The target is the chemotaxis protein CheW from Alphaproteobacteria, possibly one domain of it, and the binder is a nanobody. Residues are numbered sequentially along each chain shown.

Target sequence: MSAVEAQTEDWNENDGAAGVTTSDNQLLTFYLDQQIFGIPVKYIKDIFKSTEITKVPLAPLEVAGVVNLRGHIVTAIDLRQKLCISPPKDGLQAAMNIAVDVGEEMYSFIVDKVADVTMFSKKDFEDNPTTLDEKLKELSMGIYKLEGKLLIVLDVKKIINCAEKQ

Starting nanobody sequence: QVQLVESGGGLVQSGDSLRLSCTASGRSIVLMNMGWYRQAPGKRRELVADISAFGTTNYADSVKGRFTISRDNTKDTVYLQMNSLKPEDTAVYYCNAQDLRTEEEYWGKGTQVTVSS

In silico complex, binder last:
């Protein structure tokens, strides 16, 4: 999807009713530490700055708690924790939240900062390199090569499904 | 860096409709949460409606069913369609944008809406 395809079609748009590859190559990019990640825009319903995270007793370590999204309480997943990246110096209260909707369930992915929405050419998509960290390989779909670095495309469904195992 | 310019305000009769527009310059609104607020004389500024960068909408109870917020990213514009206007809707209406990349917040200068009975 080009930048034109990303504009008004995010909400009323059936991405051509094509296969997952056509709709999956428009990504929201974001940072965890110095590493850039992407997730398909098709899952995203909102992005907001967290003001308060309410801890949930006995939740798995990667569950930061719950956040209030426009009056709705959603589970917040700490992606640094999920991906075994060291915790941020300033805590999670300064982080950005990406609200994702998968199969009638909404979650918030806590990230350091949002970067951009970019259309990538699907021919440039590559399998995870064998040298990629094992947790990242487990929870990602593959990569795009950027100038001097890798964009890791996360598998939203695996992140959500695996959250309860941890 | 980002400027918001509202238009479409004016004086109308009770029961009339108005459409407000807010056009952003400086950056695309693609990664901005956008909203409309209003402030009547002697009152605090209150949320009227907002729309996320991804189209999720929210409305104040007092305007539900009468007002509709929408966005057109190709024109960097957000709209507020106000139907069945009441004198209680009289206020200055402000456009708000929250840039998700920079985390900066912007406000327009406002446009007056006056609804006479």
């Amino acid at each position: 999807m080009s930048a034109v395809e990303a504009q008004t079609e995010d909400w009323n748009e059936n991405d051509g009713a094509a296969g997952v590859t056509t709709s999956d190559n428009q990504l929201l990019t974001f940072y965890l530490d110095q590493q850039i990640f992407g997730i398909p825009v098709k899952y995203i319903k909102d992005i907001f700055k967290s003001t308060e995270i309410t801890k949930v007793p006995l939740a798995p370590l990667e569950v930061a708690g719950v956040v209030n999204l426009r009056g709705h309480i959603v589970t917040a997943i700490d992606l640094r924790q999920k991906l075994c990246i060291s915790p941020p110096k300033d805590g999670l209260q300064a982080a950005m939240n990406i609200a994702v909707d998968v199969g009638e369930e909404m979650y918030s992915f806590i990230v350091d900062k949002v970067a951009d929405v970019t259309m990538f050419s699907k021919k440039d998509f590559e399998d995870n390199p064998t040298t990629l960290d094992e947790k990242l390989k487990e929870l990602s779909m593959g990569i795009y090569k950027l100038e001097g670095k890798l964009l890791i495309v996360l598998d939203v469904k695996k992140i959500i499904n695996c959250a309860e195992k941890q | 860096q980002v400027q918001l310019v509202e238009s479409g305000g004016g004086l109308v009769q009770s029961g009339d409709s108005l459409r407000l527009s807010c056009t952003a310059s400086g950056r695309s609104i693609v990664l901005m949460n956008m909203g409309w607020y209003r402030q009547a004389p002697g009152k605090r500024r209150e949320l009227v409606a907002d729309i996320s960068a991804f189209g999720t909408t929210n409305y104040a109870d007092s305007v539900k069913g009468r007002f509709t917020i929408s966005r057109d990213n190709t024109k960097d514009t957000v709209y507020l369609q106000m139907n069945s206007l009441k004198p209680e809707d009289t206020a200055v209406y402000y456009c708000n944008a929250q840039d998700l990349r920079t985390e900066e917040e912007y406000w327009g200068k406002g446009t007056q809406v006056t609804v006479s009975s």

The structures and the verdicts on binding below all come from a model's predictions; nothing here has been measured.

## Trial 1: L31->V + F54->W + R101->S

This trial makes three mutations at once: L31->V in CDR1, F54->W in CDR2 and R101->S in CDR3. The triple mutant comes out behind the parent in the prediction. In the parent, L31 rests against the target's D116 and V117, F54 is buried among the target's V41, I44, K45 and I47, and R101 forms a salt bridge with the target's D116 while touching A115. Serine has no charge, so that salt bridge cannot survive. The model finds no reliable placement for the new side chains, and the three effects cannot be separated. The parent stays as it was.

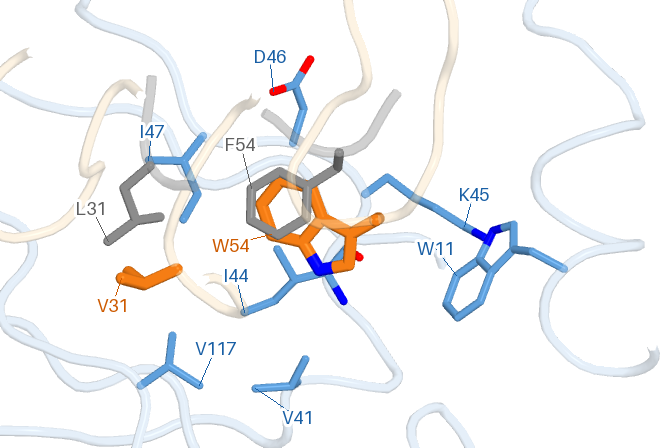
Close-up of F54->W and L31->V, with the old side chains in gray, the new ones in orange and the target's W11, V41, I44, K45, D46, I47 and V117 in blue. Throughout, dashed lines are the polar contacts of just the one model drawn; the text goes by what most predictions agree on, which may be fewer bonds.

## Trial 2: L31->V + S52->W + F54->I

Here L31->V returns, joined by two CDR2 mutations, S52->W and F54->I. The modelled interaction gets weaker, and the parent is kept. S52 starts with its side chain hydrogen-bonded to the backbone of the target's K45 and lies against the target's D46. Tryptophan replaces that small polar group with a large ring system, while isoleucine takes the aromatic ring away from position 54. Either change could plausibly hurt, but the new pose is too uncertain to say which does.

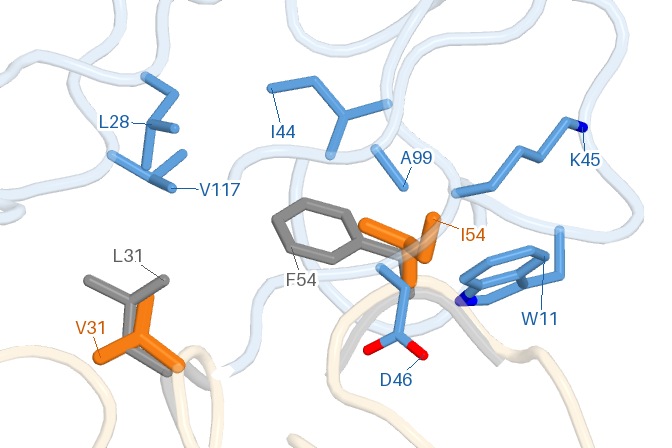
Close-up of F54->I and L31->V, the variant laid onto the earlier design's pose, with the target's W11, L28, I44, K45, D46, A99 and V117.

## Trial 3: R101->Q

This is a single mutation in CDR3, R101->Q, and it is predicted to be tolerated, with no real change from the parent. Arginine's salt bridge with the target's D116 must go, since glutamine is neutral. Glutamine is still polar and fairly long, which may be why the loss costs so little, though its new contacts are not modelled with confidence. Being no improvement, it is not carried forward.

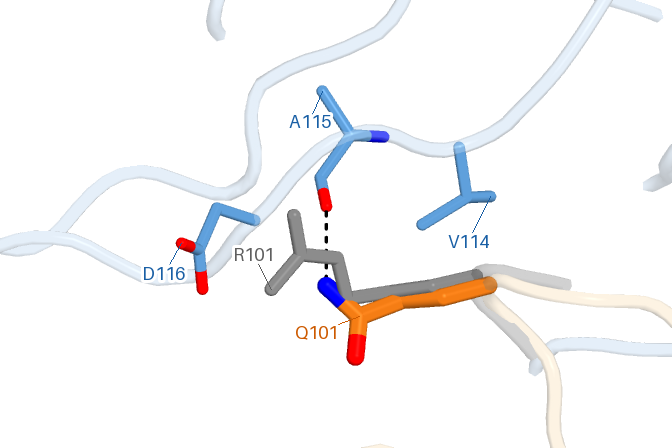
Close-up of R101->Q beside the target's V114, A115 and D116.

## Trial 4: I29->F + V30->S + R101->Q

R101->Q is tried again, now with two CDR1 mutations, I29->F and V30->S. The combination comes out far ahead in the prediction and becomes the new parent. Q101 now has a readable role: its side chain hydrogen-bonds to the backbone of the target's A115, in place of arginine's salt bridge with D116. Yet R101->Q alone made no real difference, so the gain seems to need the CDR1 changes. Neither residue 29 nor residue 30 has a steady contact with the target, before or after, so the contacts do not explain the improvement or show which of the two matters.

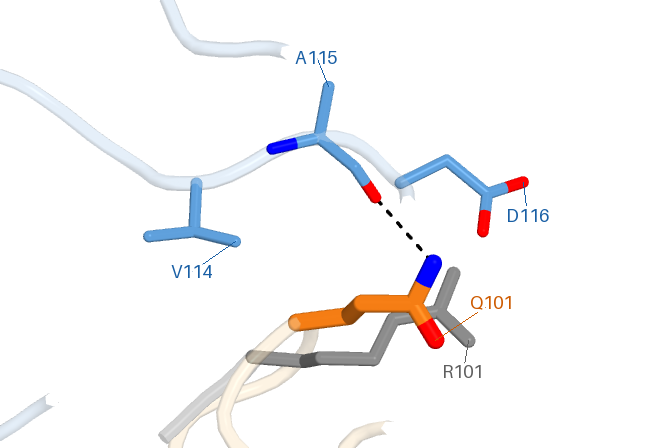
Close-up of R101->Q beside the target's V114, A115 and D116.

## Trial 5: S52->R

This mutation puts a long, positively charged side chain in the middle of CDR2. It is predicted to be damaging, and the parent stays. On paper R52 gains a good deal: a salt bridge with the target's D46 and a hydrogen bond to the backbone of the target's I47. It also sits close to the target's R70, another positive charge, and that repulsion is a likely part of the cost. Elsewhere, N33 loses its hydrogen bond to the I47 backbone, F54 loses contact with K45, and E103 no longer touches M96.

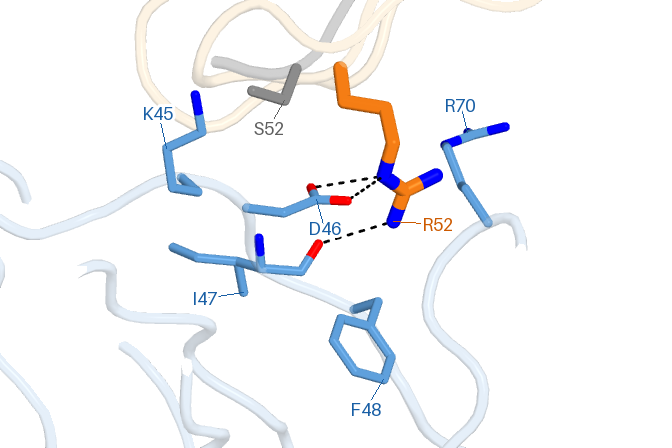
Close-up of S52->R with the target's K45, D46, I47, F48 and R70.

## Trial 6: L100->V

L100, in CDR3, lies against the target's I47, and this mutation trims it to a smaller hydrophobic residue. The variant falls behind the parent, which is retained. V100 still touches I47, but the whole pose shifts. S30 picks up V117, and Q101 picks up M96 and K113, while three polar links disappear: N33 to the I47 backbone, D50's salt bridge with R70, and S52 to the K45 backbone. Valine's smaller size may leave I47 less well covered, so that the binder resettles at the expense of those links.

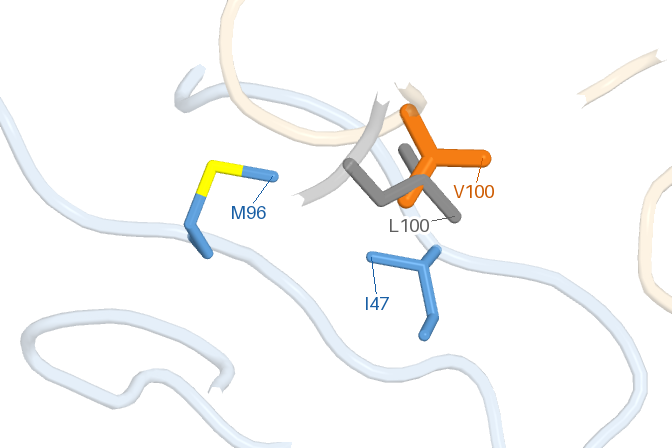
Close-up of L100->V with the target's I47 and M96.

## Trial 7: Q101->D

The parent's Q101 hydrogen-bonds to the backbone of the target's A115, and this mutation swaps it for a shorter, negatively charged residue. The prediction drops a long way, so the mutation is not kept. No dependable pose emerges for D101. The likeliest reason is charge: the target's D116 is right beside this position, and two negative groups repel. The same spot accepted a positive arginine or a neutral glutamine.

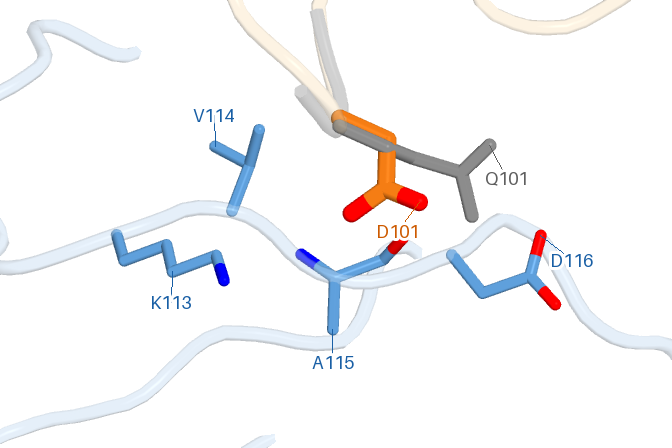
Close-up of Q101->D with the target's K113, V114, A115 and D116.

## Trial 8: L31->A + T57->N + E103->Y

One mutation falls in each CDR: L31->A in CDR1, T57->N in CDR2 and E103->Y in CDR3. Together they leave the variant far behind, and the parent is unchanged. L31 was covering the target's D116 and V117, and alanine offers much less surface for that. E103 was paired with the target's K49 in a salt bridge and touching M96; tyrosine carries no charge to keep the pairing. T57 made only marginal contact with the target's E13 and N14, so it looks the least likely culprit. Without a trustworthy pose, the blame cannot be divided.

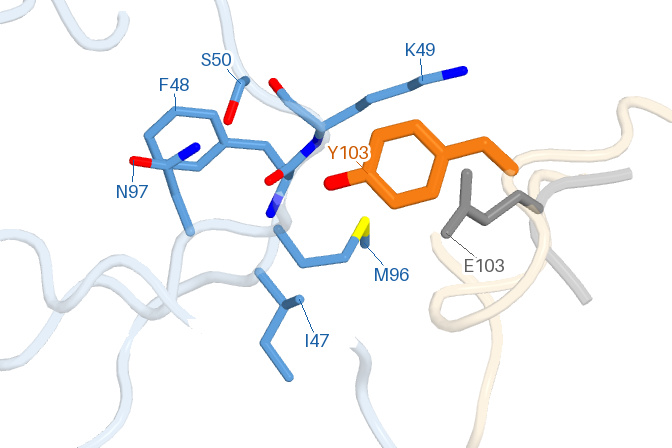
Close-up of E103->Y, the variant laid onto the earlier design's pose, with the target's I47, F48, K49, S50, M96 and N97.

## Trial 9: G55->E

G55 is a CDR2 glycine that just grazes the target's A17. Giving it a glutamate side chain is predicted to be damaging, and the parent holds. E55 finds no steady partner on the target, the pose shifts, and the salt bridge between E103 and the target's K49 is lost. A plausible reading is that a bulky charged group is hard to fit where there was no side chain at all.

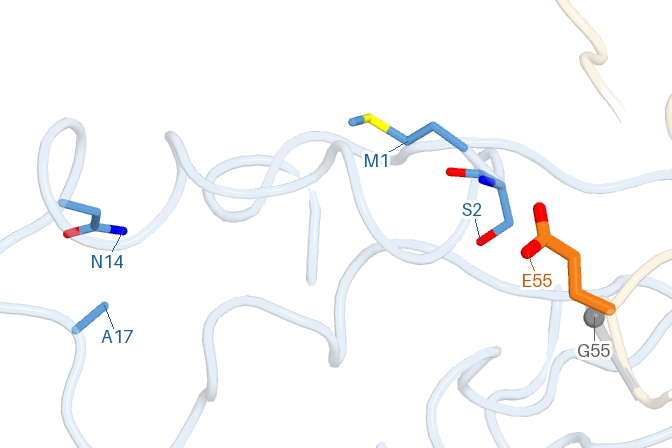
Close-up of G55->E with the target's M1, S2, N14 and A17.

## Trial 10: Q98->F

Q98 sits in CDR3 without a steady contact to the target, and this mutation replaces it with a large aromatic residue. The modelled interaction gets plainly stronger, and F98 joins the parent. The new ring lies against the target's K49 and M96, turning an idle position into a hydrophobic contact, which probably accounts for the gain. The price is small: S52 no longer rests firmly on D46.

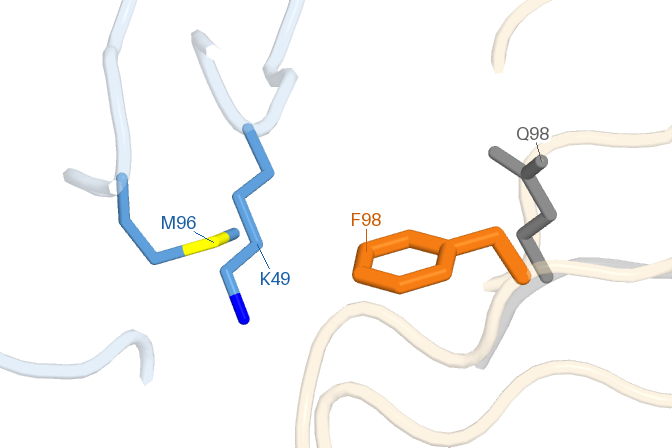
Close-up of Q98->F with the target's K49 and M96.

## Trial 11: F54->Y

This mutation keeps the aromatic ring of F54 and adds a single hydroxyl group. The variant is far behind in the prediction, so phenylalanine stays. The listed contacts do not show why: Y54 touches the target's V41, I44 and I47, just as F54 does. The best guess is that the added polar group is poorly suited to such a hydrophobic setting.

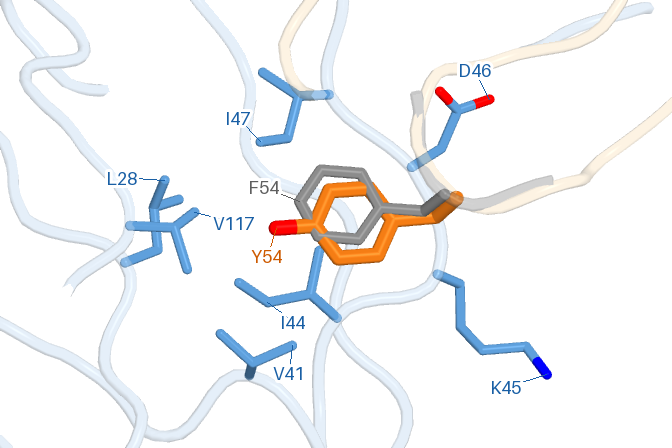
Close-up of F54->Y with the target's L28, V41, I44, K45, D46, I47 and V117.

## Trial 12: L31->F + N33->R + Q101->W

Two CDR1 mutations, L31->F and N33->R, are combined with Q101->W in CDR3. The trio is predicted to be strongly damaging, and none of it is carried forward. There are new contacts: F31 reaches V117 as well as D116, R33 forms a salt bridge with the target's D46, and W101 covers V114, A115 and D116. But N33 and Q101 give up their hydrogen bonds to the backbones of I47 and A115, R33 lies near the target's positive R70, and the pose shifts. F98 loses K49, and E103 trades M96 for K49. The added bulk may be forcing that shift, though no single mutation can be singled out.

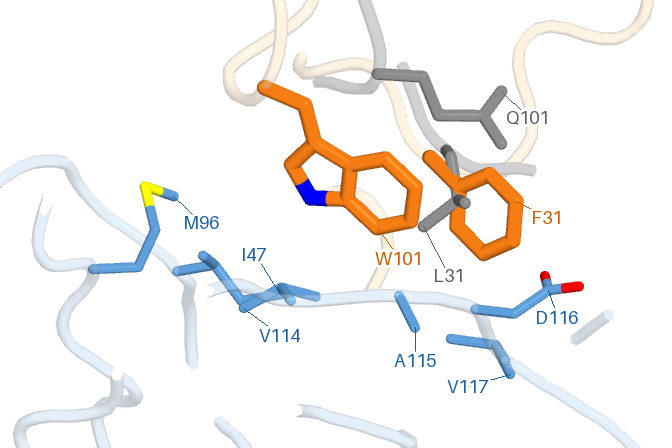
Close-up of Q101->W and L31->F, the old binder laid onto the new pose, with the target's I47, M96, V114, A115, D116 and V117.

## Trial 13: F54->Q

Position 54 now receives a flexible, polar side chain with no ring. The prediction falls far below the parent, which is kept. Q54 still touches the target's I44 and gains K45, but it loses V41 and I47. Glutamine is a poor match for hydrophobic neighbors, which fits the loss.

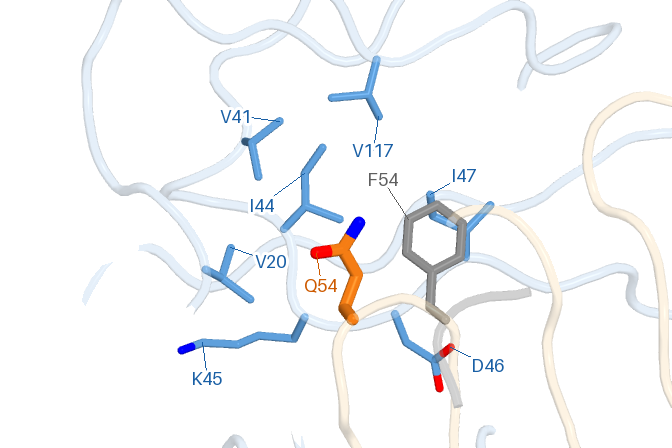
Close-up of F54->Q with the target's V20, V41, I44, K45, D46, I47 and V117.

## Trial 14: S52->L

In the current parent, S52 makes only faint contact with the target's K45, D46 and R70. Replacing it with leucine is predicted to be advantageous, a plain gain, and L52 enters the parent. Leucine lies across D46 and R70, and the backbones of A53, F54 and G55 now hydrogen-bond to D46, while T56 loses its bond to the K45 backbone. Leucine probably helps by adding contact area without the charge that arginine brought near R70.

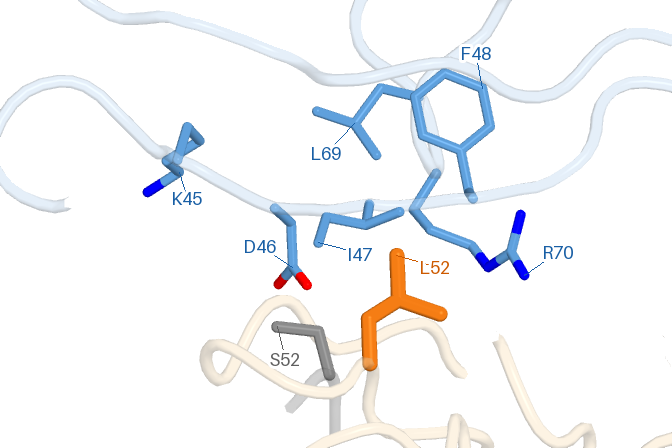
Close-up of S52->L with the target's K45, D46, I47, F48, L69 and R70.

## Trial 15: F54->N

The last mutation gives position 54 a short, polar side chain. It comes out far behind, and the parent survives intact. F54 had been touching V41, I44, K45, D46 and I47, with its backbone bonded to D46. Asparagine is too small and too polar to replace that hydrophobic cover, which is the likely reason the model finds no settled pose.

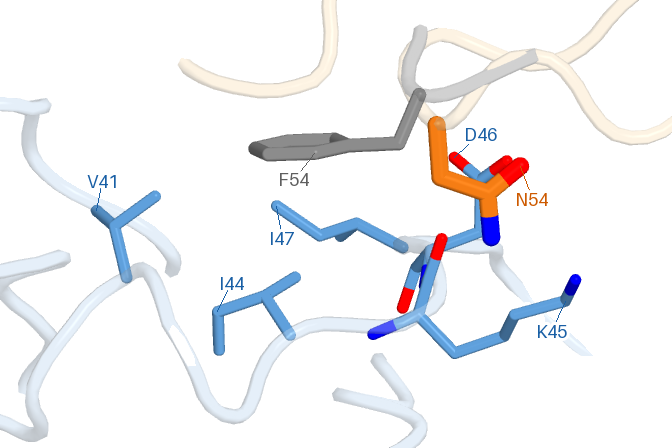
Close-up of F54->N, the variant laid onto the earlier design's pose, with the target's V41, I44, K45, D46 and I47.

## The best design

The best design is the parent left after trial 14. It carries I29->F, V30->S, S52->L, Q98->F and R101->Q, and is predicted to bind far better than the start.

Final nanobody sequence: QVQLVESGGGLVQSGDSLRLSCTASGRSFSLMNMGWYRQAPGKRRELVADILAFGTTNYADSVKGRFTISRDNTKDTVYLQMNSLKPEDTAVYYCNAFDLQTEEEYWGKGTQVTVSS

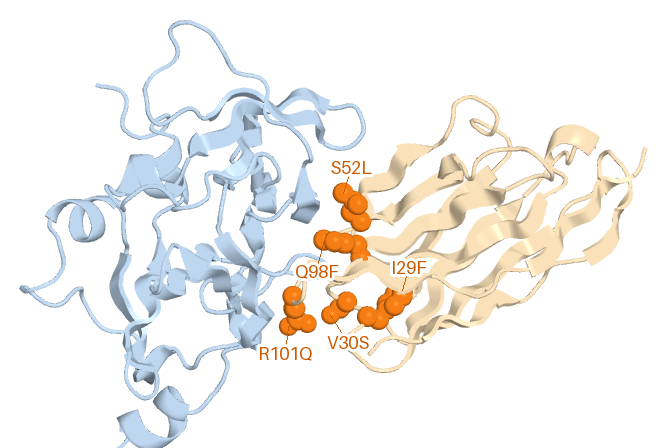
The whole final complex, with the target in pale blue, the binder in pale orange and the side chains that differ from the start as orange spheres.

## What this target wants from a binder

The predictions favor a hydrophobic core framed by polar links. F54 is its center, set among the target's V41, I44 and I47. Tyrosine, glutamine and asparagine all fail badly there, so keep phenylalanine; tryptophan and isoleucine were tried only in losing combinations. L100 should stay leucine to cover I47. Position 98 rewards an aromatic ring over K49 and M96, and position 52 favors leucine over serine or arginine beside D46 and R70.

Around that core, D50 pairs with the target's R70 and E103 with K49, while N33 bonds to the I47 backbone. D50 was never varied, and the other two only in combinations, so keeping them is sensible rather than proven. Position 101 suits a neutral, polar glutamine; avoid a negative charge there, next to D116. Avoid, too, a glutamate at G55 and extra positive charge near R70. F29 and S30 came with a large gain, but how they help remains open.